# A nanobody against a Pseudomonas helix-turn-helix transcriptional regulator

The nanobody covered a surface near the C-terminus of this Pseudomonas helix-turn-helix transcriptional regulator, where a short loop joins two helices and hydrophobic side chains lie beside polar ones. All structures and effects on binding described here came from computed models of the complex, and none was measured.

Target sequence: MVSIQNNKKGNKRSQKNLHLSERTLKAIVDYIESEISLAISVSEMAEIATQSRFYFARTFRASTGRSPQSYVLDSRLRRAEFLLSETDISLSKIANDSGFNSHSYFTTTFKKRIGITPGQYRDLHR

Starting nanobody: EVQVVESGGGLVQPGGSLRLSCAASGFTESFEDYLIAWYRQAPGNQHERVAIIFPNGFIIYRDSVKGRFTISRDNAKNTGYLQMNSLKSEDTAVYYCATYYVDPDDDDSVKGYWGQGTQVTVSS

The two are predicted to dock like this:
Amino acid sequence: MVSIQNNKKGNKRSQKNLHLSERTLKAIVDYIESEISLAISVSEMAEIATQSRFYFARTFRASTGRSPQSYVLDSRLRRAEFLLSETDISLSKIANDSGFNSHSYFTTTFKKRIGITPGQYRDLHR
Amino acid sequence: EVQVVESGGGLVQPGGSLRLSCAASGFTESFEDYLIAWYRQAPGNQHERVAIIFPNGFIIYRDSVKGRFTISRDNAKNTGYLQMNSLKSEDTAVYYCATYYVDPDDDDSVKGYWGQGTQVTVSS
Repeated sequence: MVSIQNNKKGNKRSQKNLHLSERTLKAIVDYIESEISLAISVSEMAEIATQSRFYFARTFRASTGRSPQSYVLDSRLRRAEFLLSETDISLSKIANDSGFNSHSYFTTTFKKRIGITPGQYRDLHR
Repeated sequence: EVQVVESGGGLVQPGGSLRLSCAASGFTESFEDYLIAWYRQAPGNQHERVAIIFPNGFIIYRDSVKGRFTISRDNAKNTGYLQMNSLKSEDTAVYYCATYYVDPDDDDSVKGYWGQGTQVTVSS
């Protein structure tokens, strides 16, 4: 039985500059916020960064600690948390305004992430 | 009946630390099904939420305490904790623990139980 040596060869030097600039990150965050109730495209986020989609996924994670998809989901849930605590609009409208395709998906996703339902969250804040 | 008792408050210098405890008793449901929240109120101000730990372990902090305060729980002891580090004069307040039952069969409400509060004073 042969064991191949671990290859610890260093990555290419370009790895040292994986972070997005503050200006670029702000532009991407502003894009996400402006489009939160609509479909959000990772390709458009990458275009804002003037990067390929593949390279963008790496620089975005290095800058934020999260994938683009996970960051968008967390942003939608934060929008929903705000609407739940600050308004009396219906749960269905909150789901829609936060960019969820259905009330059922919104409820399941919110409960999985936060640990209580949107209705319980709203009641907690009253 | 559910009862909540806070302890661990006191007088401390700026930069110091305190650990608050929240002992709960009288449950008809398992303590794991309760969320634990810490609130505080300074004289002349409205009370404000400081931190919440949900039944699944998800945690929310007020921005002004992030990085300095840590909420935790020990379900075997029916107790919640608030570790407060790097205390500042603006942290001076009465701190209240609240527990809320999160009924898995009621998607629309929670039921809360509050303690009487414990004084935290930060002064040089």

Residues are numbered sequentially along each chain, without an antibody numbering scheme.

The target's Ile114, Ile116, Tyr121 and Leu124 formed a hydrophobic patch. In the starting model, the binder covered it with Leu35 from CDR1, Phe54, Phe58 and Ile60 from CDR2, and Tyr100, Val102 and Val110 from CDR3. Alongside, CDR3 met the target's Thr117, Gln120 and Asp123 through hydrogen bonds involving backbone atoms, while framework Arg49 reached the target's His125. A script chose the substitutions, making each variant from the best design so far.

## The contacts around target Ile116

V102W replaced a CDR3 valine that rested against the target's Ile116. The variant ranked far worse than the starting design. No reliable complex emerged, so its contacts could not be read, but the indole ring was probably too large for the space the valine had filled.

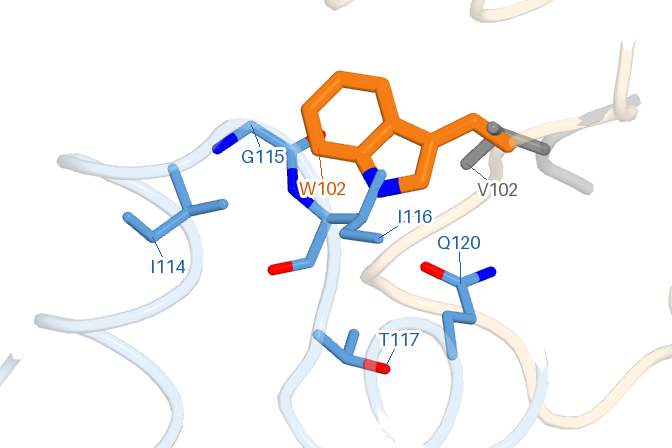
V102W is laid onto the earlier design's pose, with the old side chain in gray, the new one in orange, and target residues including Ile116 and Gln120 in blue. These views use one predicted model apiece and draw its polar contacts as dashes; the text counts only contacts that most of the models share.

F54M and D108N were made together. In CDR2, Phe54 had touched the target's Ile114, Ile116, Tyr121 and Leu124, whereas Asp108 in CDR3 only grazed Gly119, Gln120 and Asp123. The pair came out ahead in the prediction, and both substitutions were carried forward. Met54 kept the contacts with the isoleucines, and Asn108 stayed peripheral, now also brushing the target's Leu91. A flexible methionine may have fitted the patch more easily, or removing a negative charge near the target's Asp123 may have helped. Neither change was tested alone.

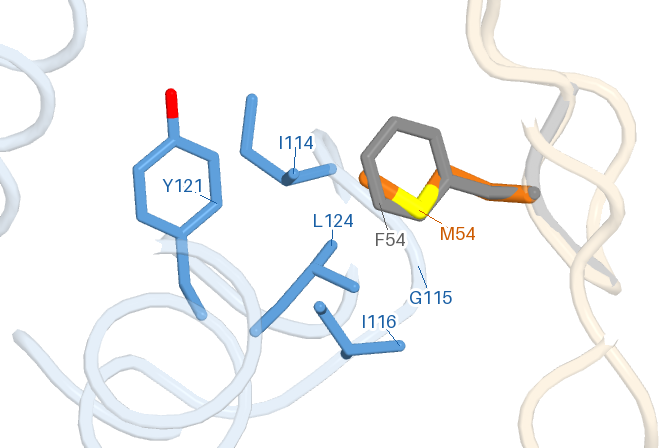
F54M is shown with target residues Ile114, Ile116, Tyr121 and Leu124.

## CDR3 at target Gln120 and CDR2 at target Ile114

D106S changed a CDR3 aspartate that made a backbone hydrogen bond to the target's Gln120. This variant was predicted to bind more tightly and became the best design so far. Ser106 kept that bond, and the differences appeared elsewhere. The binder's Arg49 moved its hydrogen bond from the target's His125 to Tyr121, Ile60 gained contact with the target's Glu81, and Asp107 stopped resting against the target's Thr117. The backbone bond evidently needed no carboxylate, and removing one from a run of aspartates may have eased repulsion within the loop.

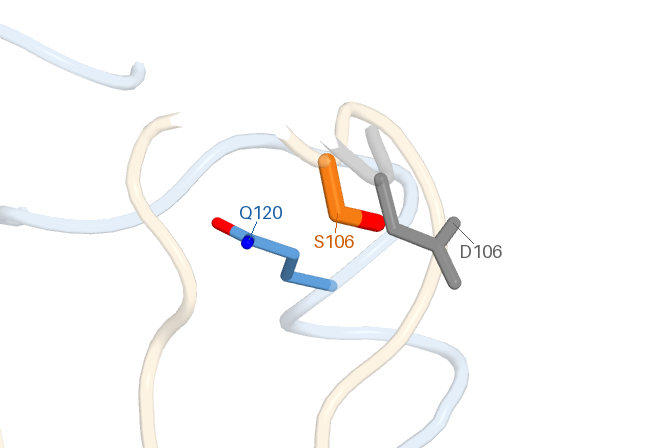
D106S is shown beside the target's Gln120.

M54Y and N108G altered a methionine that by now lay against the target's Ile114, Ile116 and Tyr121, and an asparagine that skimmed Thr117, Gly119, Gln120 and Asp123. The variant fell far behind the best design so far in the prediction. It could not be placed on the target with confidence. The tyrosine might have crowded the patch, or the glycine might have loosened CDR3.

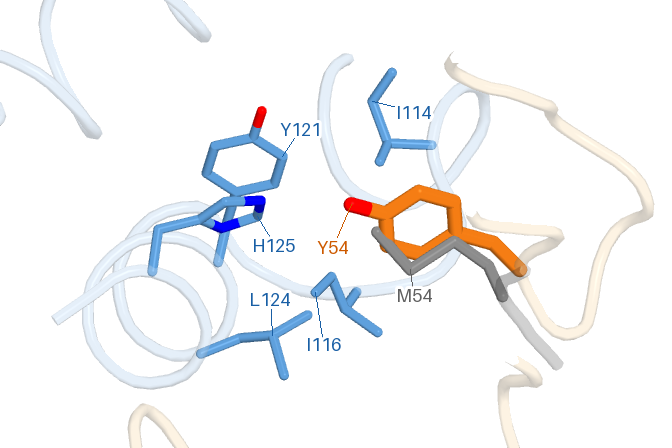
M54Y is shown with target residues Ile114, Ile116, Tyr121, Leu124 and His125.

M54S and N108T put small hydroxyl-bearing side chains at the same two positions, one on the hydrophobic patch and one at the rim. The result was expected to be a much weaker binder. Ser54 touched the target's Ile114 and hydrogen-bonded to its backbone, but no longer reached Ile116 or Tyr121. Thr108 remained marginal, and the binder's Val110 lost its hold on the target's Asp123. New hydrogen bonds, including one from the binder's Asn56 to the backbone of the target's Lys112, apparently did not make up for the lost coverage.

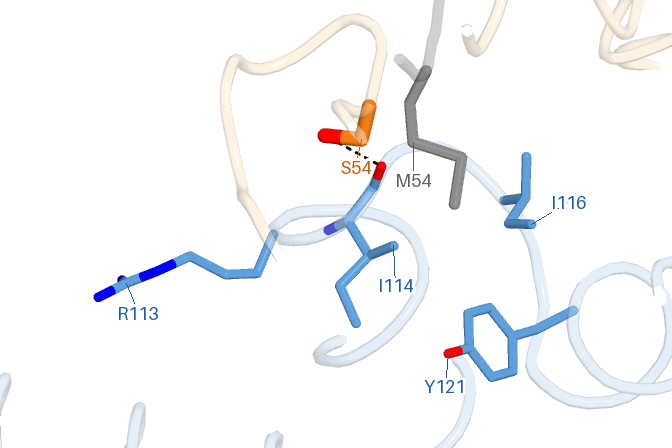
M54S is shown with target residues Arg113, Ile114, Ile116 and Tyr121.

M54F with N108Y returned the original phenylalanine to the patch in place of methionine and exchanged the lightly engaged asparagine for a ring. This combination ranked far worse. Phe54 reached the same target residues as the methionine, and Tyr108 leaned on the target's Leu91, but the binder's Ile60 came away from the target's Glu81 and Tyr121. Because the starting design had accommodated Phe54, the tyrosine was a plausible cause, although the two effects could not be separated.

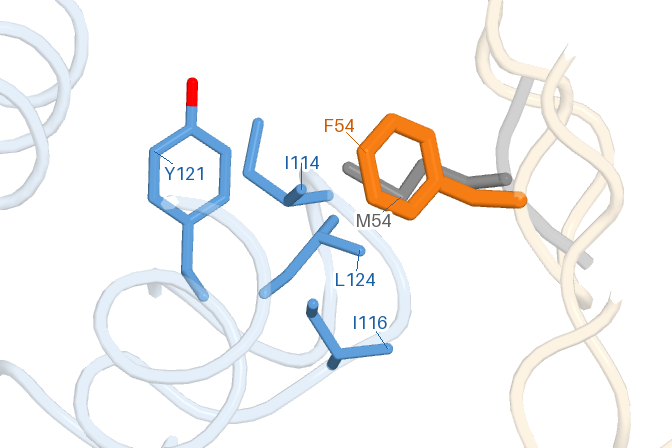
M54F is shown with target residues Ile114, Ile116, Tyr121 and Leu124.

F58E and V102H introduced polar side chains where Phe58 of CDR2 had covered the target's Ile114 and Val102 had met Ile116. Predicted binding was much weaker, and the model gave no dependable arrangement of the two proteins. A carboxylate beside one isoleucine and an imidazole beside the other would both be poor chemical matches, so either could have been responsible.

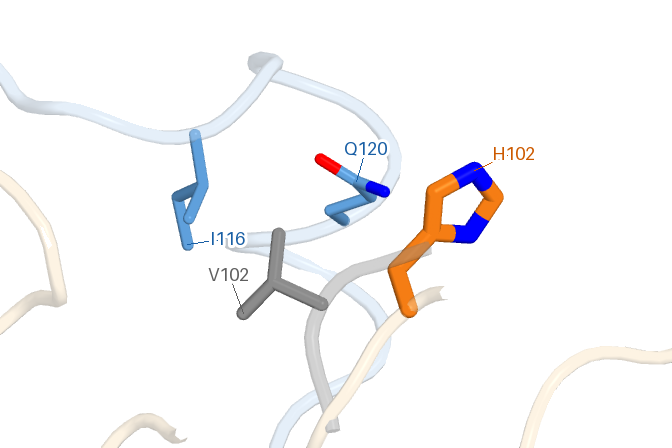
V102H is laid onto the earlier design's pose near the target's Ile116 and Gln120.

## CDR3 along the target's C-terminal helix

S109N lengthened a CDR3 residue that made a backbone hydrogen bond to the target's Gln120. It came out far behind in the prediction. Asn109 made its backbone bond to the target's Asp123 instead, and the neighbouring Val110 lost its own bond to that residue. The exchange suggested that the larger side chain had shifted the loop along the helix.

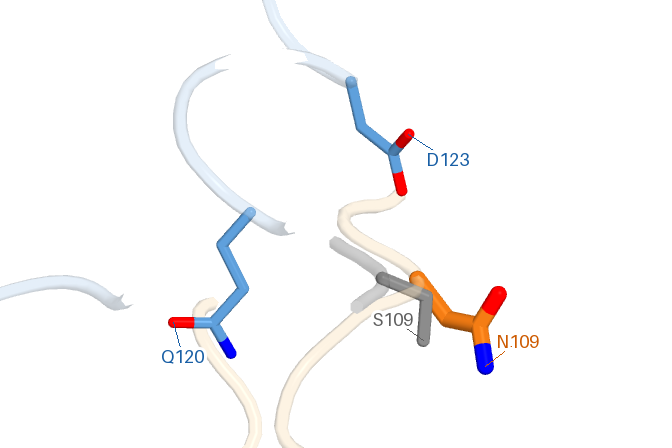
S109N is shown with the target's Gln120 and Asp123.

N108H changed only the rim asparagine, which had glancing contacts with the target's Thr117, Gly119, Gln120 and Asp123. The variant was predicted to bind much more weakly. His108 settled against the target's Gly119, while the binder's Val110 parted from Asp123 and its Ile60 from Glu81. As may have happened with tyrosine here, a ring seemed to gain local contact at the expense of the fit elsewhere.

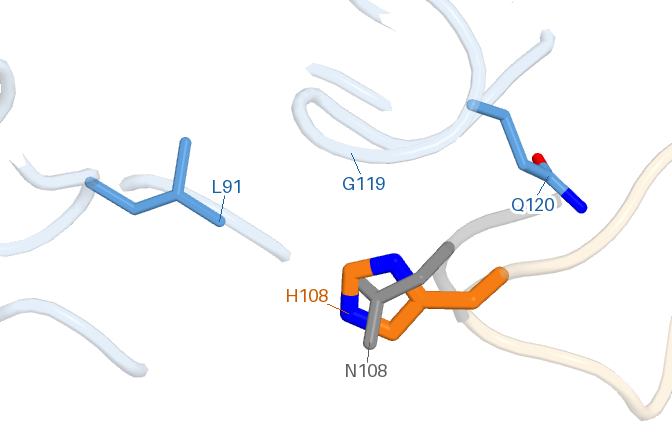
N108H is shown with target residues Leu91, Gly119 and Gln120.

V102F placed a nonpolar ring where the valine had contacted the target's Ile116. It ranked far below the best design so far and yielded no trustworthy binding geometry. Together with the tryptophan result, this implied that hydrophobic character was not enough at this position, and that the valine's compact, branched shape mattered.

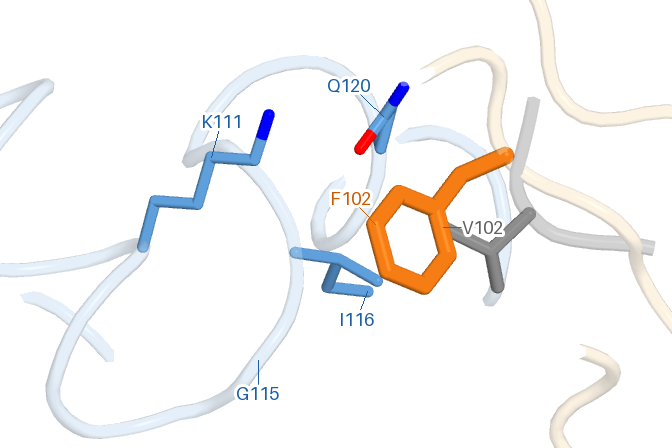
V102F is shown with target residues Lys111, Gly115, Ile116 and Gln120.

V110L extended a CDR3 valine that sat against the target's Gln120, Asp123 and Leu124 and made a backbone hydrogen bond to Asp123. The variant ranked worse, though the drop was smaller than the earlier ones. Leu110 retained Gln120 and Leu124 but lost Asp123. The binder's Asp107 gained a salt bridge to the target's Lys111, a backbone bond to Gln120 passed from the binder's Asp103 to Asn108, and Met54 left the target's Tyr121. The longer side chain probably nudged the loop into a less favorable position that the salt bridge did not offset.

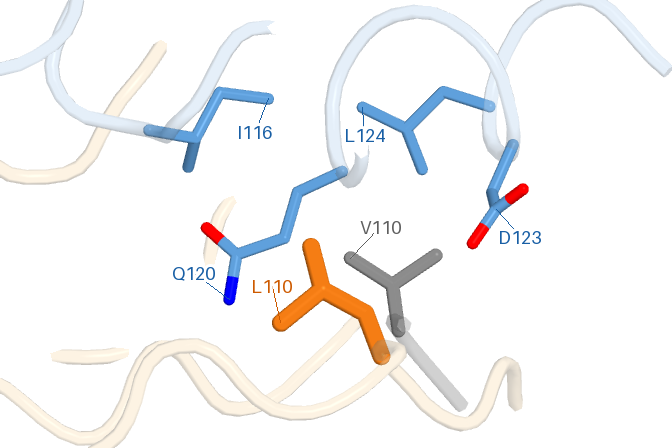
V110L is shown with target residues Ile116, Gln120, Asp123 and Leu124.

## The hydrophobic patch from target Ile114 to Leu124

I52L moved the branch point of a CDR2 side chain that only brushed the target's Tyr121 and Leu124. The variant was expected to be a far weaker binder. Leu52 made fuller contact with both residues, and nothing else was lost, so the contacts did not explain the result.

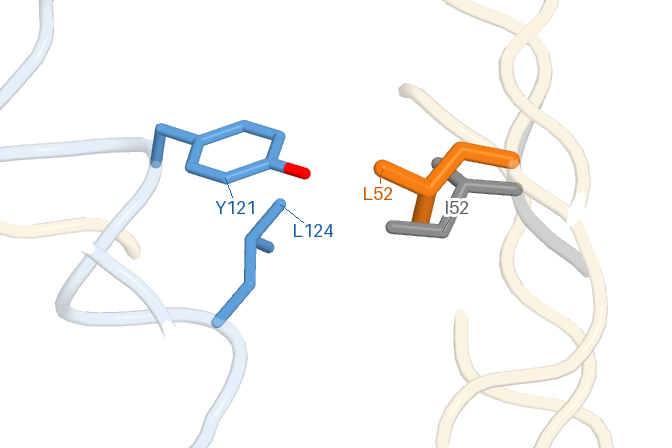
I52L is shown with the target's Tyr121 and Leu124.

V102K and S106G changed the valine facing the target's Ile116 and the serine with a backbone bond to Gln120. The prediction put this pair far behind, with no well-defined complex to inspect. A long, charged lysine probably suited the site poorly, in line with the other larger residues tried there, although added flexibility from glycine could also have contributed.

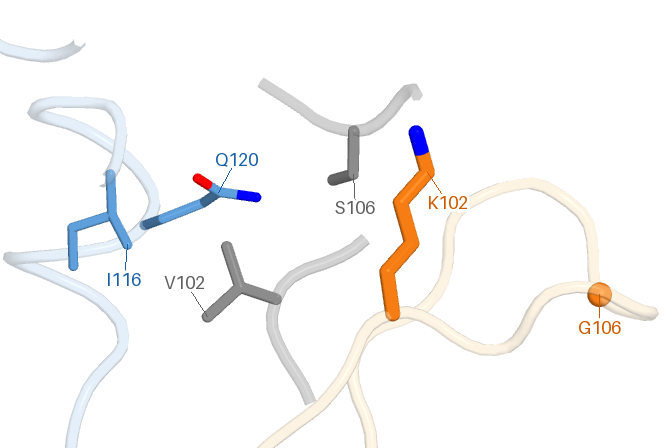
V102K and S106G are laid onto the earlier design's pose beside the target's Ile116 and Gln120.

L35Y and V110G enlarged the CDR1 leucine that touched the target's Ile116 and Leu124, and removed the side chain lying across Gln120, Asp123 and Leu124. The variant ranked much worse, and its position on the target was uncertain. Crowding on one side of the target's Leu124, a gap on another, or both could have spoiled the fit.

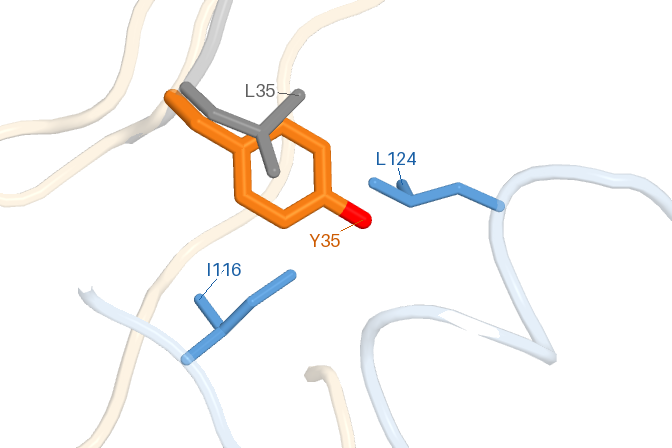
L35Y is shown with the target's Ile116 and Leu124.

F58V and V110S shrank the side chain over the target's Ile114 and made the one against Gln120, Asp123 and Leu124 polar. This variant was predicted to bind far more weakly. No convincing complex formed in the model. Both substitutions removed nonpolar surface, a likely reason for the loss, but their separate shares were unknown.

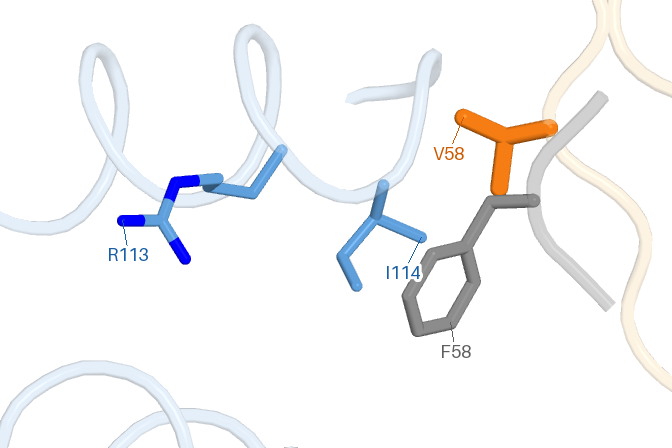
F58V is shown with the target's Arg113 and Ile114.

## The whole interface

The best design overall carried F54M, D106S and D108N. It ranked better than the starting nanobody, and its interface was predicted with moderate confidence.

Final nanobody: EVQVVESGGGLVQPGGSLRLSCAASGFTESFEDYLIAWYRQAPGNQHERVAIIMPNGFIIYRDSVKGRFTISRDNAKNTGYLQMNSLKSEDTAVYYCATYYVDPDSDNSVKGYWGQGTQVTVSS

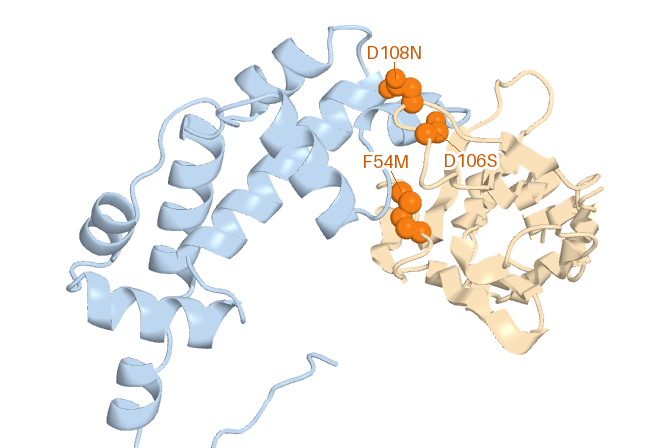
The final complex is shown with the target in pale blue, the binder in pale orange, and the side chains that differ from the start as orange spheres.

The predictions favored closely fitted nonpolar cover for the target's Ile114, Ile116, Tyr121 and Leu124. On the binder, that meant compact valines at 102 and 110 and isoleucine at 52, each supported by single substitutions. It also meant Leu35, a flexible Met54 and an aromatic Phe58, for which the evidence came only from paired changes. The binder's Ile60 and Tyr100 added to this cover, and its framework Tyr39, Arg49 and Trp114 met the target's His125, but none of these was varied.

Along the target's Thr117, Gln120 and Asp123, the predictions favored a CDR3 held by backbone hydrogen bonds, with small, neutral polar residues: Ser106, Asn108 and Ser109. They disfavored larger side chains at 102, 109 and 110, rings at 108, and combinations that stripped nonpolar surface from 54, 58 or 110. An added contact was not in itself a sign of tighter predicted binding, particularly when it came with the loss of the bond between the binder's Val110 and the target's Asp123.